Reading a Binding Site: Arg53, Asn94 and a Two-Helix Minibinder

The most distinctive residue of this site is the target's Arg53, a positive charge on a short helix beside a surface built mostly of strands. The target is the single-stranded DNA-binding protein from an unclassified Acidovorax; proteins of this family coat exposed single-stranded DNA. Its chain is the first below, and the 76-residue minibinder that starts the series is the second.

Target sequence: MYSATILLGYLGADPESRTTREGKTVVNFRMATSEFIQGEEKTFWHNVVVLGRDAETAAKHLKKGAPVFILGSPRVRSYEKDGQTVYVHEIVSNVMKLLPSSKPSGNSAPAQPAGKGSGSNSSSAPPADDSHDDGPW
Starting binder sequence: SPPLSAAEKAALRRELRRKARRLVRETERHREYLEAYARQEGADPEEYERREDRFDEYASREADEIIALMLKLMAN

Folding the sequences together gives this model.
Amino acid sequence: MYSATILLGYLGADPESRTTREGKTVVNFRMATSEFIQGEEKTFWHNVVVLGRDAETAAKHLKKGAPVFILGSPRVRSYEKDGQTVYVHEIVSNVMKLLPSSKPSGNSAPAQPAGKGSGSNSSSAPPADDSHDDGPW
Amino acid sequence: SPPLSAAEKAALRRELRRKARRLVRETERHREYLEAYARQEGADPEEYERREDRFDEYASREADEIIALMLKLMAN
């Protein structure tokens, strides 16, 4: 059994980064996705949590309005506030991919590096090449 | 080029779903294997990084394929 969420959309604001007690970077951001429902365009907001190596990438390269792909796991956490249970819905990123921006720039400022994901076109076979890993891939 | 038929769109959605399901499962499995490796006596930090790098390359390629399918569906 599993659960997964795929998001392709845009950041609503710059990411927020913090460091855990163990020294790990954690990044949070909200992103918008749009869908047509009964002929009307609806915008849905998602709280995304990024951990591990992707958190550093997100902190450095994502900003308000940036396009992003997230494949993640939905989580709901809760806490008590003033005698009420407060639920927080989050998507914990498993895979994050930066997308190229198509925005024209007026001039010198747009020296934005291309998305990083294209440079590692490895000819390596899928993870099944891990000779010592009896894992399922 | 002609727009995709309903049958073609359905086939692309099935492929997208299959790839997404596999990538989520592989990510969870790989996380479990990395954690198990890190707990071993004598675990080598460089080997840990190599395993992480190999999976990141795989996951990046699979994500690119998923994105391409999504964009194709969105354009039609």
């Amino acid at each position: 059994m599993y659960s997964a969420t795929i998001l392709l959309g845009y950041l609503g604001a710059d990411p927020e980064s913090r460091t855990t007690r163990e020294g790990k970077t954690v990044v949070n951001f909200r992103m918008a996705t749009s869908e047509f429902i009964q002929g009307e365009e609806k915008t849905f907001w998602h709280n995304v949590v990024v951990l591990g190596r992707d958190a550093e990438t997100a902190a450095k390269h994502l900003k308000k309005g940036a396009p992003v792909f997230i494949l993640g796991s939905p989580r709901v956490r809760s806490y008590e506030k003033d005698g009420q249970t407060v639920y927080v819905h989050e998507i914990v990123s498993n895979v994050m991919k930066l997308l190229p921006s198509s925005k024209p720039s007026g001039n010198s400022a747009p020296a934005q590096p291309a998305g990083k994901g294209s440079g590692s076109n490895s000819s390596s076979a899928p993870p099944a090449d891990d000779s010592h890993d009896d894992g399922p891939w | 080029s002609p727009p995709l038929s309903a049958a073609e769109k359905a086939a692309l959605r099935r492929e997208l779903r299959r790839k997404a399901r596999r990538l989520v499962r592989e990510t969870e499995r790989h996380r479990e294997y990395l954690e198990a490796y890190a707990r071993q006596e004598g675990a080598d930090p460089e080997e840990y990084e190599r395993r992480e790098d190999r999976f990141d390359e795989y996951a990046s390629r699979e994500a690119d394929e998923i994105i391409a399918l999504m964009l194709k569906l969105m354009a039609n």

Two binder helices cover the site. In the starting model, Glu49, Glu52, Asp53 and Asp56 on helix 2 all form salt bridges with target Arg53. Further along that helix, Asp64 pairs with target Lys97, while Ala63, Ile66, Ile67, Met70 and Leu71 cover a nonpolar patch of Ile6, Leu8, Phe69 and Leu99. Helix 1 lies over target Tyr2, Ala4, Leu71, Asn94 and Val95. No measured affinities stand behind what follows: structures and outcomes alike are computed. Each mutant is compared with the parent sequence, meaning the best design so far.

1. The first mutant carries one change, Glu57 to Gln, on helix 2. Glu57 has no lasting contact with the target, although acidic neighbors on the same helix reach Arg53. Predicted affinity is essentially unchanged, and the parent sequence stays. Gln57 also finds no steady partner. The pose moves a little, but losing a charge here probably matters little because the side chain is not engaged.

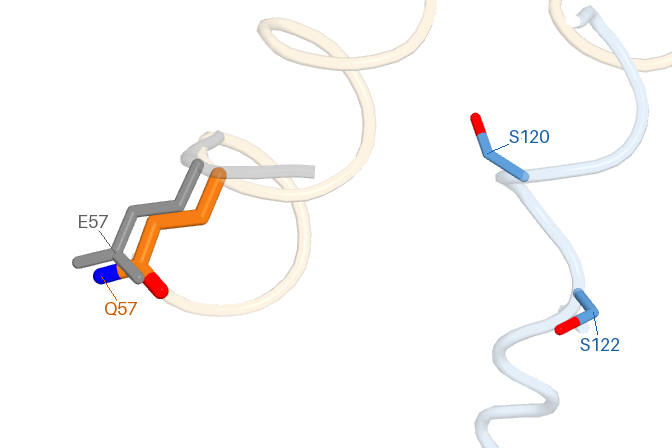
Glu57 to Gln, with the old side chain gray, the new one orange, and target residues Ser120 and Ser122 blue. In every panel, a dashed line is a polar contact in that particular model; the text follows the consensus of the predictions, so the two can differ.

2. The next mutant has the change Tyr58 to Lys, one position along helix 2. Tyr58 makes no steady contact with the target. The mutant is computed to be neither favorable nor unfavorable, so the parent sequence is kept. Lys58 is equally unengaged. Swapping an aromatic ring for a positive charge is a drastic change of chemistry, and its small effect likely reflects a position outside the interface.

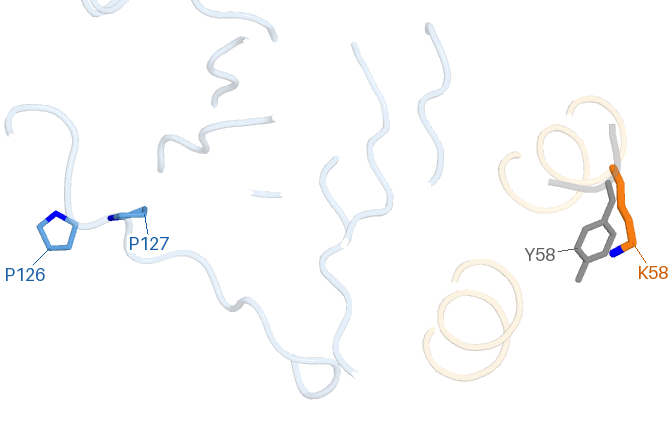
Tyr58 to Lys, shown with target residues Pro126 and Pro127.

3. Here the change is Arg29 to Met, on helix 1. Arg29 has no stable target partner in the parent sequence. The mutant ranks level with its parent, which is retained. Met29 makes no steady contact either, though the pose shifts. As at 57 and 58, the likeliest reading is that the side chain lies away from the contacts that matter.

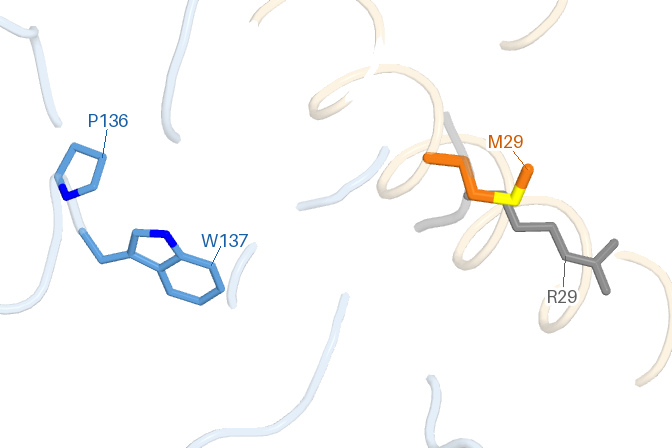
Arg29 to Met, shown with target residues Pro136 and Trp137.

4. This mutant changes Thr27 to Ser, on helix 1, where Thr27 rests against target Asn94. It is a better predicted binder and becomes the parent sequence. Ser27 only grazes Asn94. Elsewhere, Ala59 gains contact with target Val95, while Ile67 loses Lys97 and Met70 loses Phe69. The change keeps the hydroxyl and removes a methyl group, but the contacts do not explain why the prediction improves.

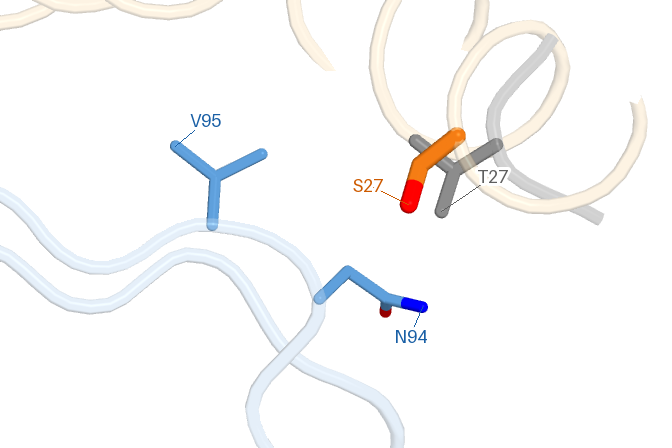
Thr27 to Ser, shown with target residues Asn94 and Val95.

5. Three changes come together: Leu23 to Phe on helix 1, and Glu57 to Leu and Asp64 to Trp on helix 2. Leu23 sits against target Leu71 and Val95, Glu57 is unengaged, and Asp64 forms a salt bridge with Lys97. The mutant is a poorer predicted binder, and the parent sequence stands. Phe23 keeps its partners and adds Asn94; Leu57 touches nothing steadily; Trp64 still covers Lys97 but cannot pair with its charge. That lost charge pairing may contribute, though the three effects cannot be separated.

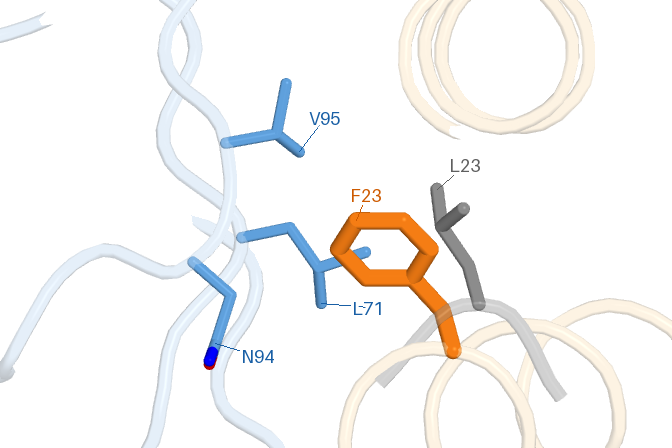
Leu23 to Phe, shown with target residues Leu71, Asn94 and Val95.

6. The single change is Glu28 to Val, on helix 1. Glu28 lightly brushes target Ser73 and Asn94. Predicted affinity is lower, and the parent sequence remains. Val28 has no steady contact, and Leu16 and Ile66 both lose their hold on target Ile6, while Ile67 gains Lys97. Valine cannot hydrogen-bond through its side chain, so it probably offers less to polar Ser73 and Asn94.

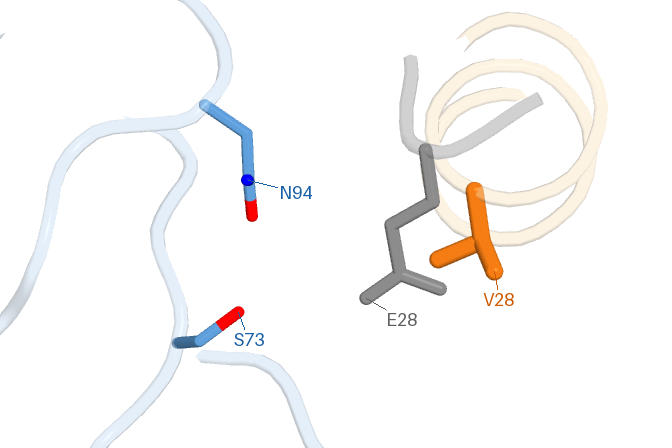
Glu28 to Val, shown with target residues Ser73 and Asn94.

7. Two neighboring changes on helix 1 follow: Arg22 to His and Leu23 to Met. Arg22 has no steady target contact; Leu23 covers Leu71 and Val95. The mutant is computed to be strongly unfavorable, and the parent sequence is kept. His22 stays unengaged, while Met23 holds Leu71 but loses Val95. That loss is a plausible part of the cause, but the pair of changes leaves the share of each unknown.

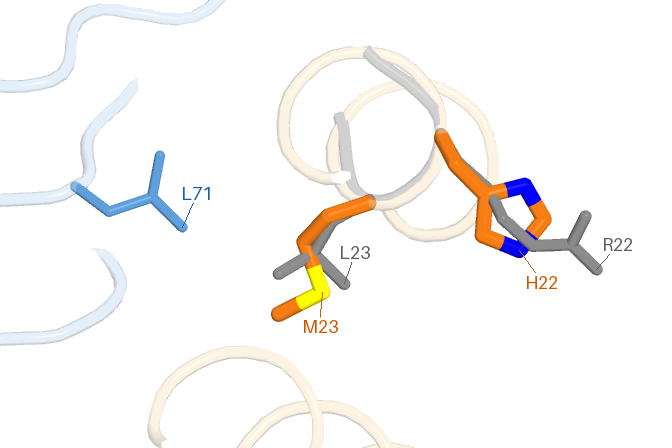
Leu23 to Met and Arg22 to His, shown with target residue Leu71.

8. Three changes fall on helix 2: Glu52 to Asp, Leu71 to Ala and Met74 to Gln. Glu52 lies against target Arg53, Leu71 covers Leu8, and Met74 grazes Leu8. This mutant is a far poorer predicted binder, so the parent sequence carries on. The model no longer places it reliably, and new contacts cannot be read. Ala71 and Gln74 offer less nonpolar surface to Leu8, a possible reason, but no single change can be blamed.

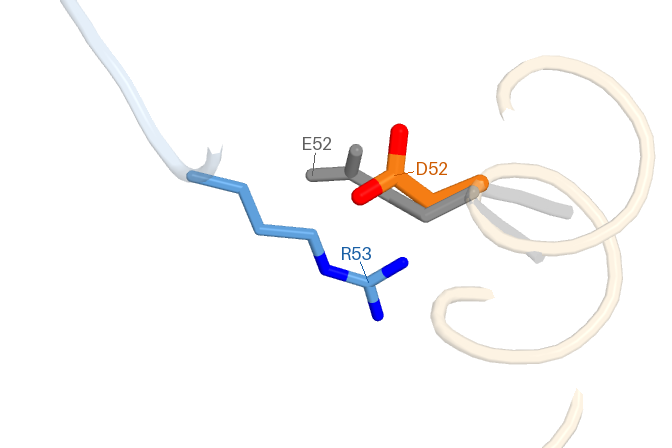
Glu52 to Asp, shown with target residue Arg53.

9. One change falls on each helix: Ser27 to Ile and Ile66 to Met. Ser27 grazes target Asn94; Ile66 rests on Ile6 and Phe69. The mutant is a better predicted binder and becomes the parent sequence. Ile27 only skims Leu71, Asn94 and Val95, while Met66 keeps both of its partners. Arg21 and Arg31 gain hydrogen bonds to Tyr2 and Asn94, Ile67 regains Lys97, and Leu23 and Ala59 lose Val95. Flexible, nonpolar methionine plausibly suits its greasy partners, but the gain belongs to the pair.

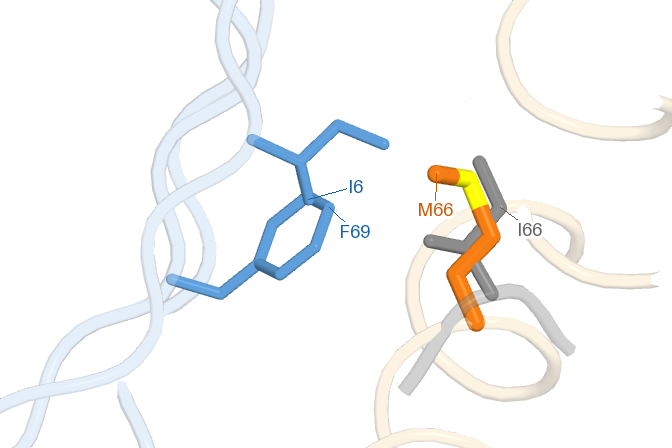
Ile66 to Met, shown with target residues Ile6 and Phe69.

10. Three changes arrive together: Pro3 to Leu in the leading loop, and Val24 to His and Ile27 to Ser on helix 1. Pro3 touches nothing steadily, Val24 sits on target Tyr2 and Leu71, and Ile27 skims Leu71, Asn94 and Val95. Predicted affinity is much higher, and this mutant becomes the parent sequence. Leu3 stays unengaged. His24 touches Tyr2, Ala4, Leu71 and Asn94 and hydrogen-bonds to Ser73 and Asn94; Ser27 and Glu28 also hydrogen-bond to Asn94. Ala20 loses Ile6, and Arg21 and Arg31 lose their hydrogen bonds. The likely reason is better-matched polarity around Asn94, though the shares of the changes remain unknown.

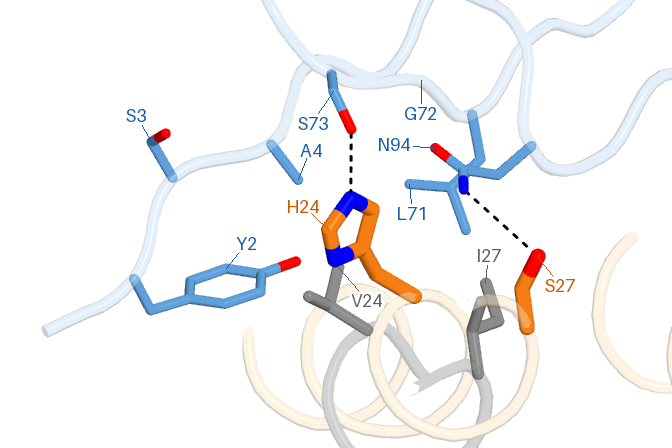
Val24 to His and Ile27 to Ser, shown with target residues Tyr2, Ser3, Ala4, Leu71, Gly72, Ser73 and Asn94.

11. A single change, Met70 to Phe, tests helix 2. Met70 nestles against target Ile6, Leu8 and Phe69. The mutant is a far poorer predicted binder, and the parent sequence stands. Phe70 keeps only Leu8; Ile67 loses Lys97 and Leu99, and Ser27 loses its hydrogen bond to Asn94. Both side chains are nonpolar, so the rigid, bulky ring probably fits this spot less well than flexible methionine.

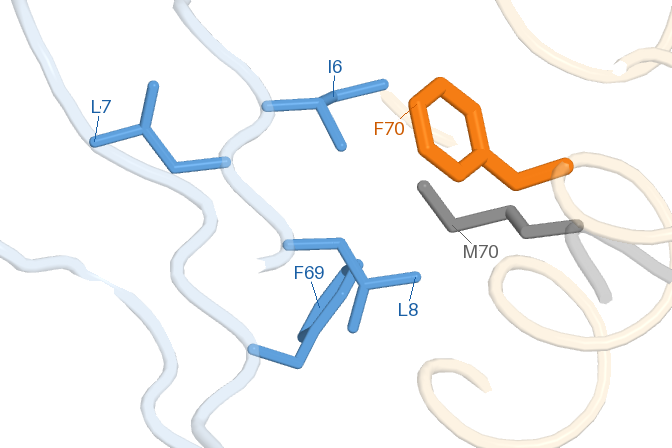
Met70 to Phe, shown with target residues Ile6, Leu7, Leu8 and Phe69.

12. This mutant combines Glu28 to Ser on helix 1 with Glu52 to Arg and Met70 to Asp on helix 2. Glu28 hydrogen-bonds to target Asn94, Glu52 forms a salt bridge with Arg53, and Met70 covers Ile6, Leu8 and Phe69. The combination is computed to be strongly unfavorable, so the parent sequence stays. Ser28 barely reaches Asn94, Arg52 sits beside like-charged Arg53, and Asp70 keeps only Leu8. Glu49 also loses its salt bridge with Arg53. Charge repulsion and a charge on a greasy patch are both likely costs, but their shares are unresolved.

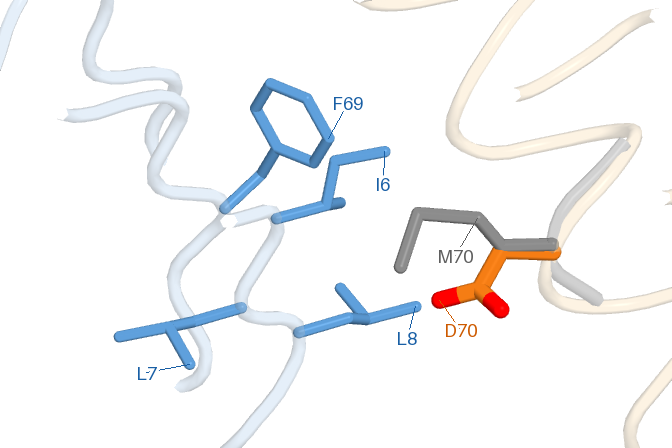
Met70 to Asp, shown with target residues Ile6, Leu7, Leu8 and Phe69.

13. Two subtle changes come next: Leu16 to Ile on helix 1 and Ile67 to Leu on helix 2. Leu16 rests on target Ile6; Ile67 spans Leu8, Phe69, Lys97 and Leu99. Despite the similar chemistry, predicted affinity is far lower, and the parent sequence is retained. Ile16 only brushes Ile6, and Leu67 loses Lys97 and Leu99. Since these side chains are isomers, shape is a likelier cause than polarity, with the two changes left unseparated.

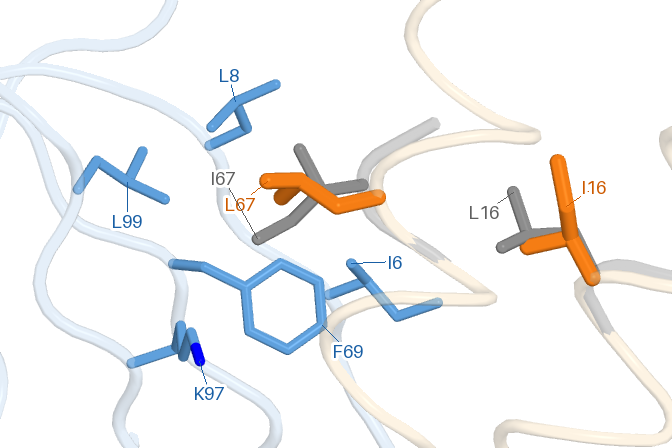
Ile67 to Leu and Leu16 to Ile, shown with target residues Ile6, Leu8, Phe69, Lys97 and Leu99.

14. Helix 1 takes three changes: Leu16 to Tyr, Arg21 to Asn and Leu23 to Gln. Leu16 covers target Ile6, Arg21 lies against Tyr2, and Leu23 sits on Leu71 and Val95. The mutant is a much poorer predicted binder, and the parent sequence continues. Its placement is too uncertain for contacts to be read. Polar Gln23 is a doubtful match for two nonpolar partners, but the result belongs to all three changes.

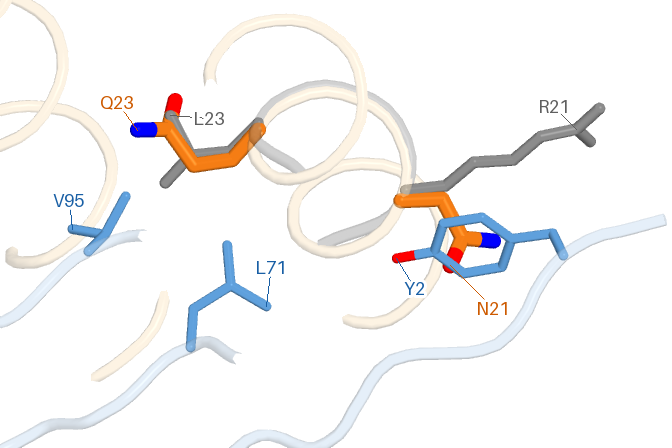
Leu23 to Gln and Arg21 to Asn, shown with target residues Tyr2, Leu71 and Val95.

15. Two changes on helix 2 are Glu52 to Lys and Ala63 to Thr. Glu52 makes a salt bridge with target Arg53; Ala63 touches Phe69 and Lys97. This mutant is computed to be strongly unfavorable and is not carried forward. Thr63 keeps both partners, whereas Lys52 places a positive charge beside Arg53. The pose shifts, Ile67 loses Lys97 and Leu99, and Glu26, His30 and Phe55 pick up target Trp137. Like-charge repulsion at 52 is the plainest likely cause, though Thr63 is not cleared.

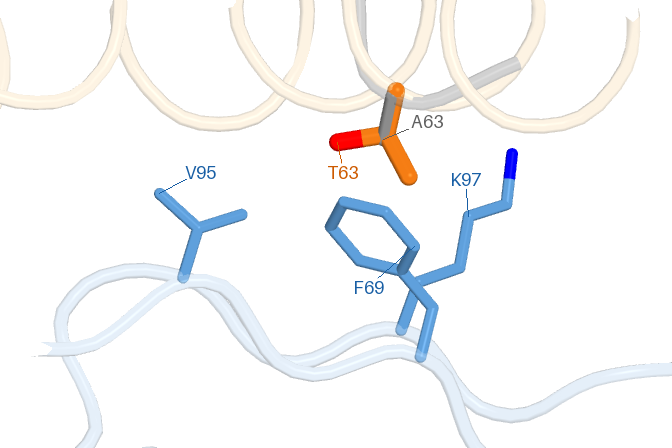
Ala63 to Thr, shown with target residues Phe69, Val95 and Lys97.

16. Leu23 to Met on helix 1 joins Glu52 to Ile on helix 2. Leu23 covers target Leu71 and Val95, and Glu52 pairs with Arg53. Predicted affinity is far lower, and the parent sequence holds. Met23 keeps both partners, while Ile52 still touches Arg53 without a charge to offer it. His24, Ser27 and Glu28 all lose hydrogen bonds to Asn94, as Glu26 turns to Pro136 and Trp137. The missing salt bridge probably contributes, but Met23 may as well.

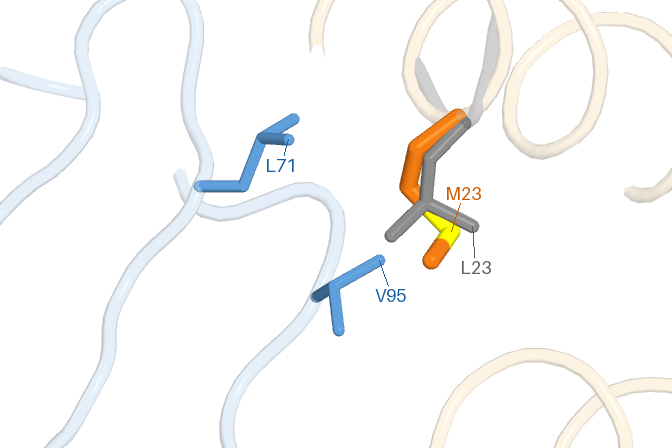
Leu23 to Met, shown with target residues Leu71 and Val95.

17. The changes are His24 to Glu on helix 1 and Ile67 to Trp on helix 2. His24 touches target Tyr2, Ala4, Leu71 and Asn94 and hydrogen-bonds to Ser73 and Asn94; Ile67 spans Leu8, Phe69, Lys97 and Leu99. The mutant is a far poorer predicted binder, leaving the parent sequence in place. The binder settles in a different pose: Glu24 meets Ala4, Thr5 and Ile6, and Trp67 reaches Tyr10, Pro67 and Pro100 as well as Leu8 and Leu99. Trp67 is much larger than isoleucine and may not fit the original arrangement, but either change could be responsible.

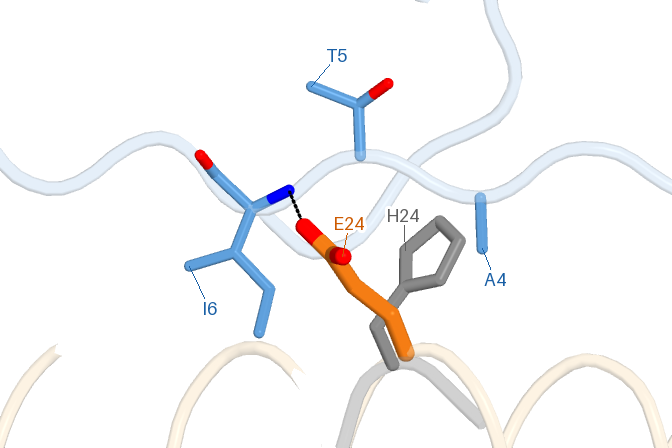
His24 to Glu, shown with target residues Ala4, Thr5 and Ile6.

18. Glu28 to Val on helix 1 returns, now with Glu57 to Arg on helix 2. Glu28 hydrogen-bonds to target Asn94; Glu57 has no steady contact. Predicted affinity is about the same, and the parent sequence stays. Val28 merely skims Asn94, Arg57 remains unengaged, and Ser27 loses its hydrogen bond to Asn94. The contacts do not explain why these losses cost so little here; His24 still hydrogen-bonds to Asn94, which may help.

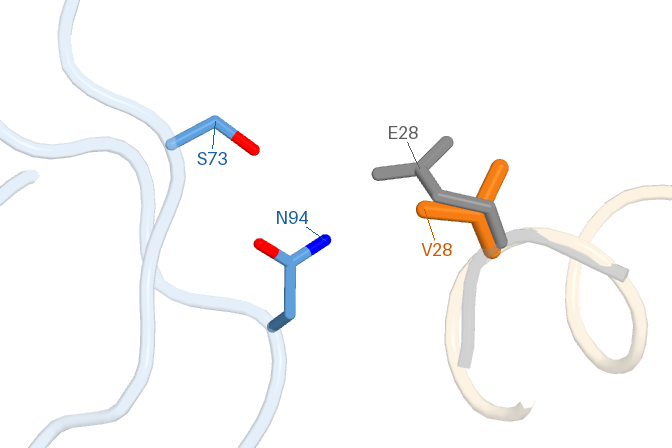
Glu28 to Val, shown with target residues Ser73 and Asn94.

19. The last mutant combines His24 to Leu on helix 1 with Met66 to Ile and Leu69 to Ile on helix 2. His24 has the broad contacts described above, Met66 covers target Ile6 and Phe69, and Leu69 touches nothing steadily. It is a poorer predicted binder, and the parent sequence is kept. Leu24 retains only Ala4 and Asn94, Ile66 loses Ile6, and Ile69 stays unengaged. Ser27 and Glu28 also lose hydrogen bonds to Asn94. Leucine's side chain cannot hydrogen-bond, a likely part of the cost, though the changes are not separated.

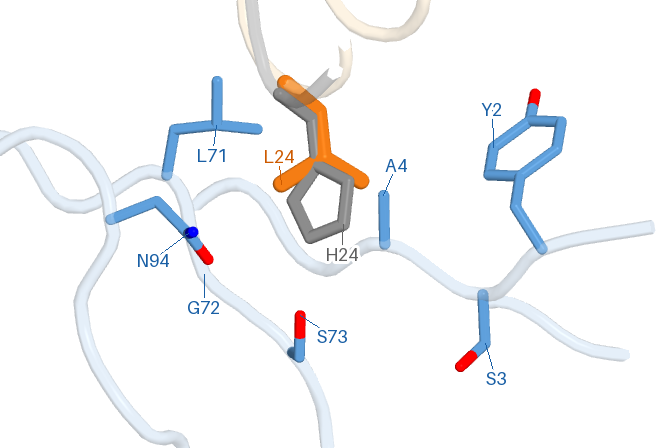
His24 to Leu, shown with target residues Tyr2, Ser3, Ala4, Leu71, Gly72, Ser73 and Asn94.

The best design overall is the mutant of paragraph 10. It differs from the starting binder by Pro3 to Leu, Val24 to His, Thr27 to Ser and Ile66 to Met, and its predicted affinity is far higher.

Final binder sequence: SPLLSAAEKAALRRELRRKARRLHRESERHREYLEAYARQEGADPEEYERREDRFDEYASREADEMIALMLKLMAN

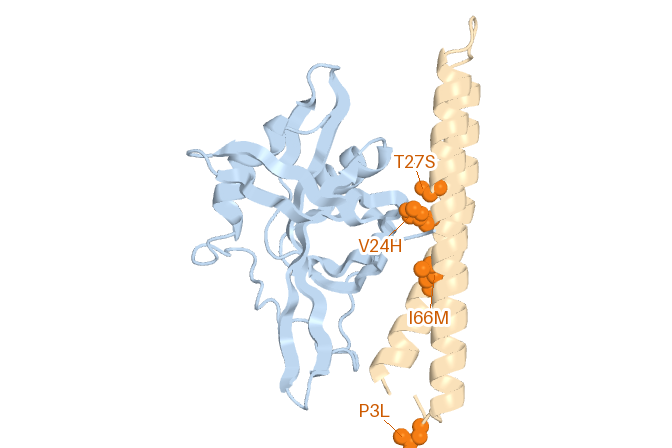
The whole final complex, with the target pale blue, the binder pale orange, and the side chains that differ from the start as orange spheres.

What does this target want from a binder? The predictions favor acids facing Arg53, at binder positions 49, 52, 53 and 56. Every replacement of Glu52 comes in a much poorer mutant, always with other changes; a positive charge there is the one to avoid most clearly. Asp64 and Ser60 serve Lys97 in the final model, with a salt bridge and a hydrogen bond.

Around Ser73 and Asn94, the predictions favor small or polar side chains that can hydrogen-bond: His24, Ser27 and, less firmly, Glu28, whose loss hurts in one parent sequence but not in another. Serine beats threonine at 27 when tested alone, yet isoleucine there also appears in an improved mutant, so that lesson is not absolute.

The nonpolar patch wants closely fitted side chains: Leu16 on Ile6, Leu23 on Leu71 and Val95, Met66 on Ile6 and Phe69, Ile67 across Leu8 to Leu99, and Met70 at the center. Only the phenylalanine change at 70 is isolated, and it is strongly unfavorable; elsewhere the evidence comes from combinations. Being greasy is not enough, so avoid assuming that one nonpolar side chain can replace another. Positions 29, 57 and 58 make no steady contact and tolerate the single changes tried, which makes them safer places to vary than the contact residues.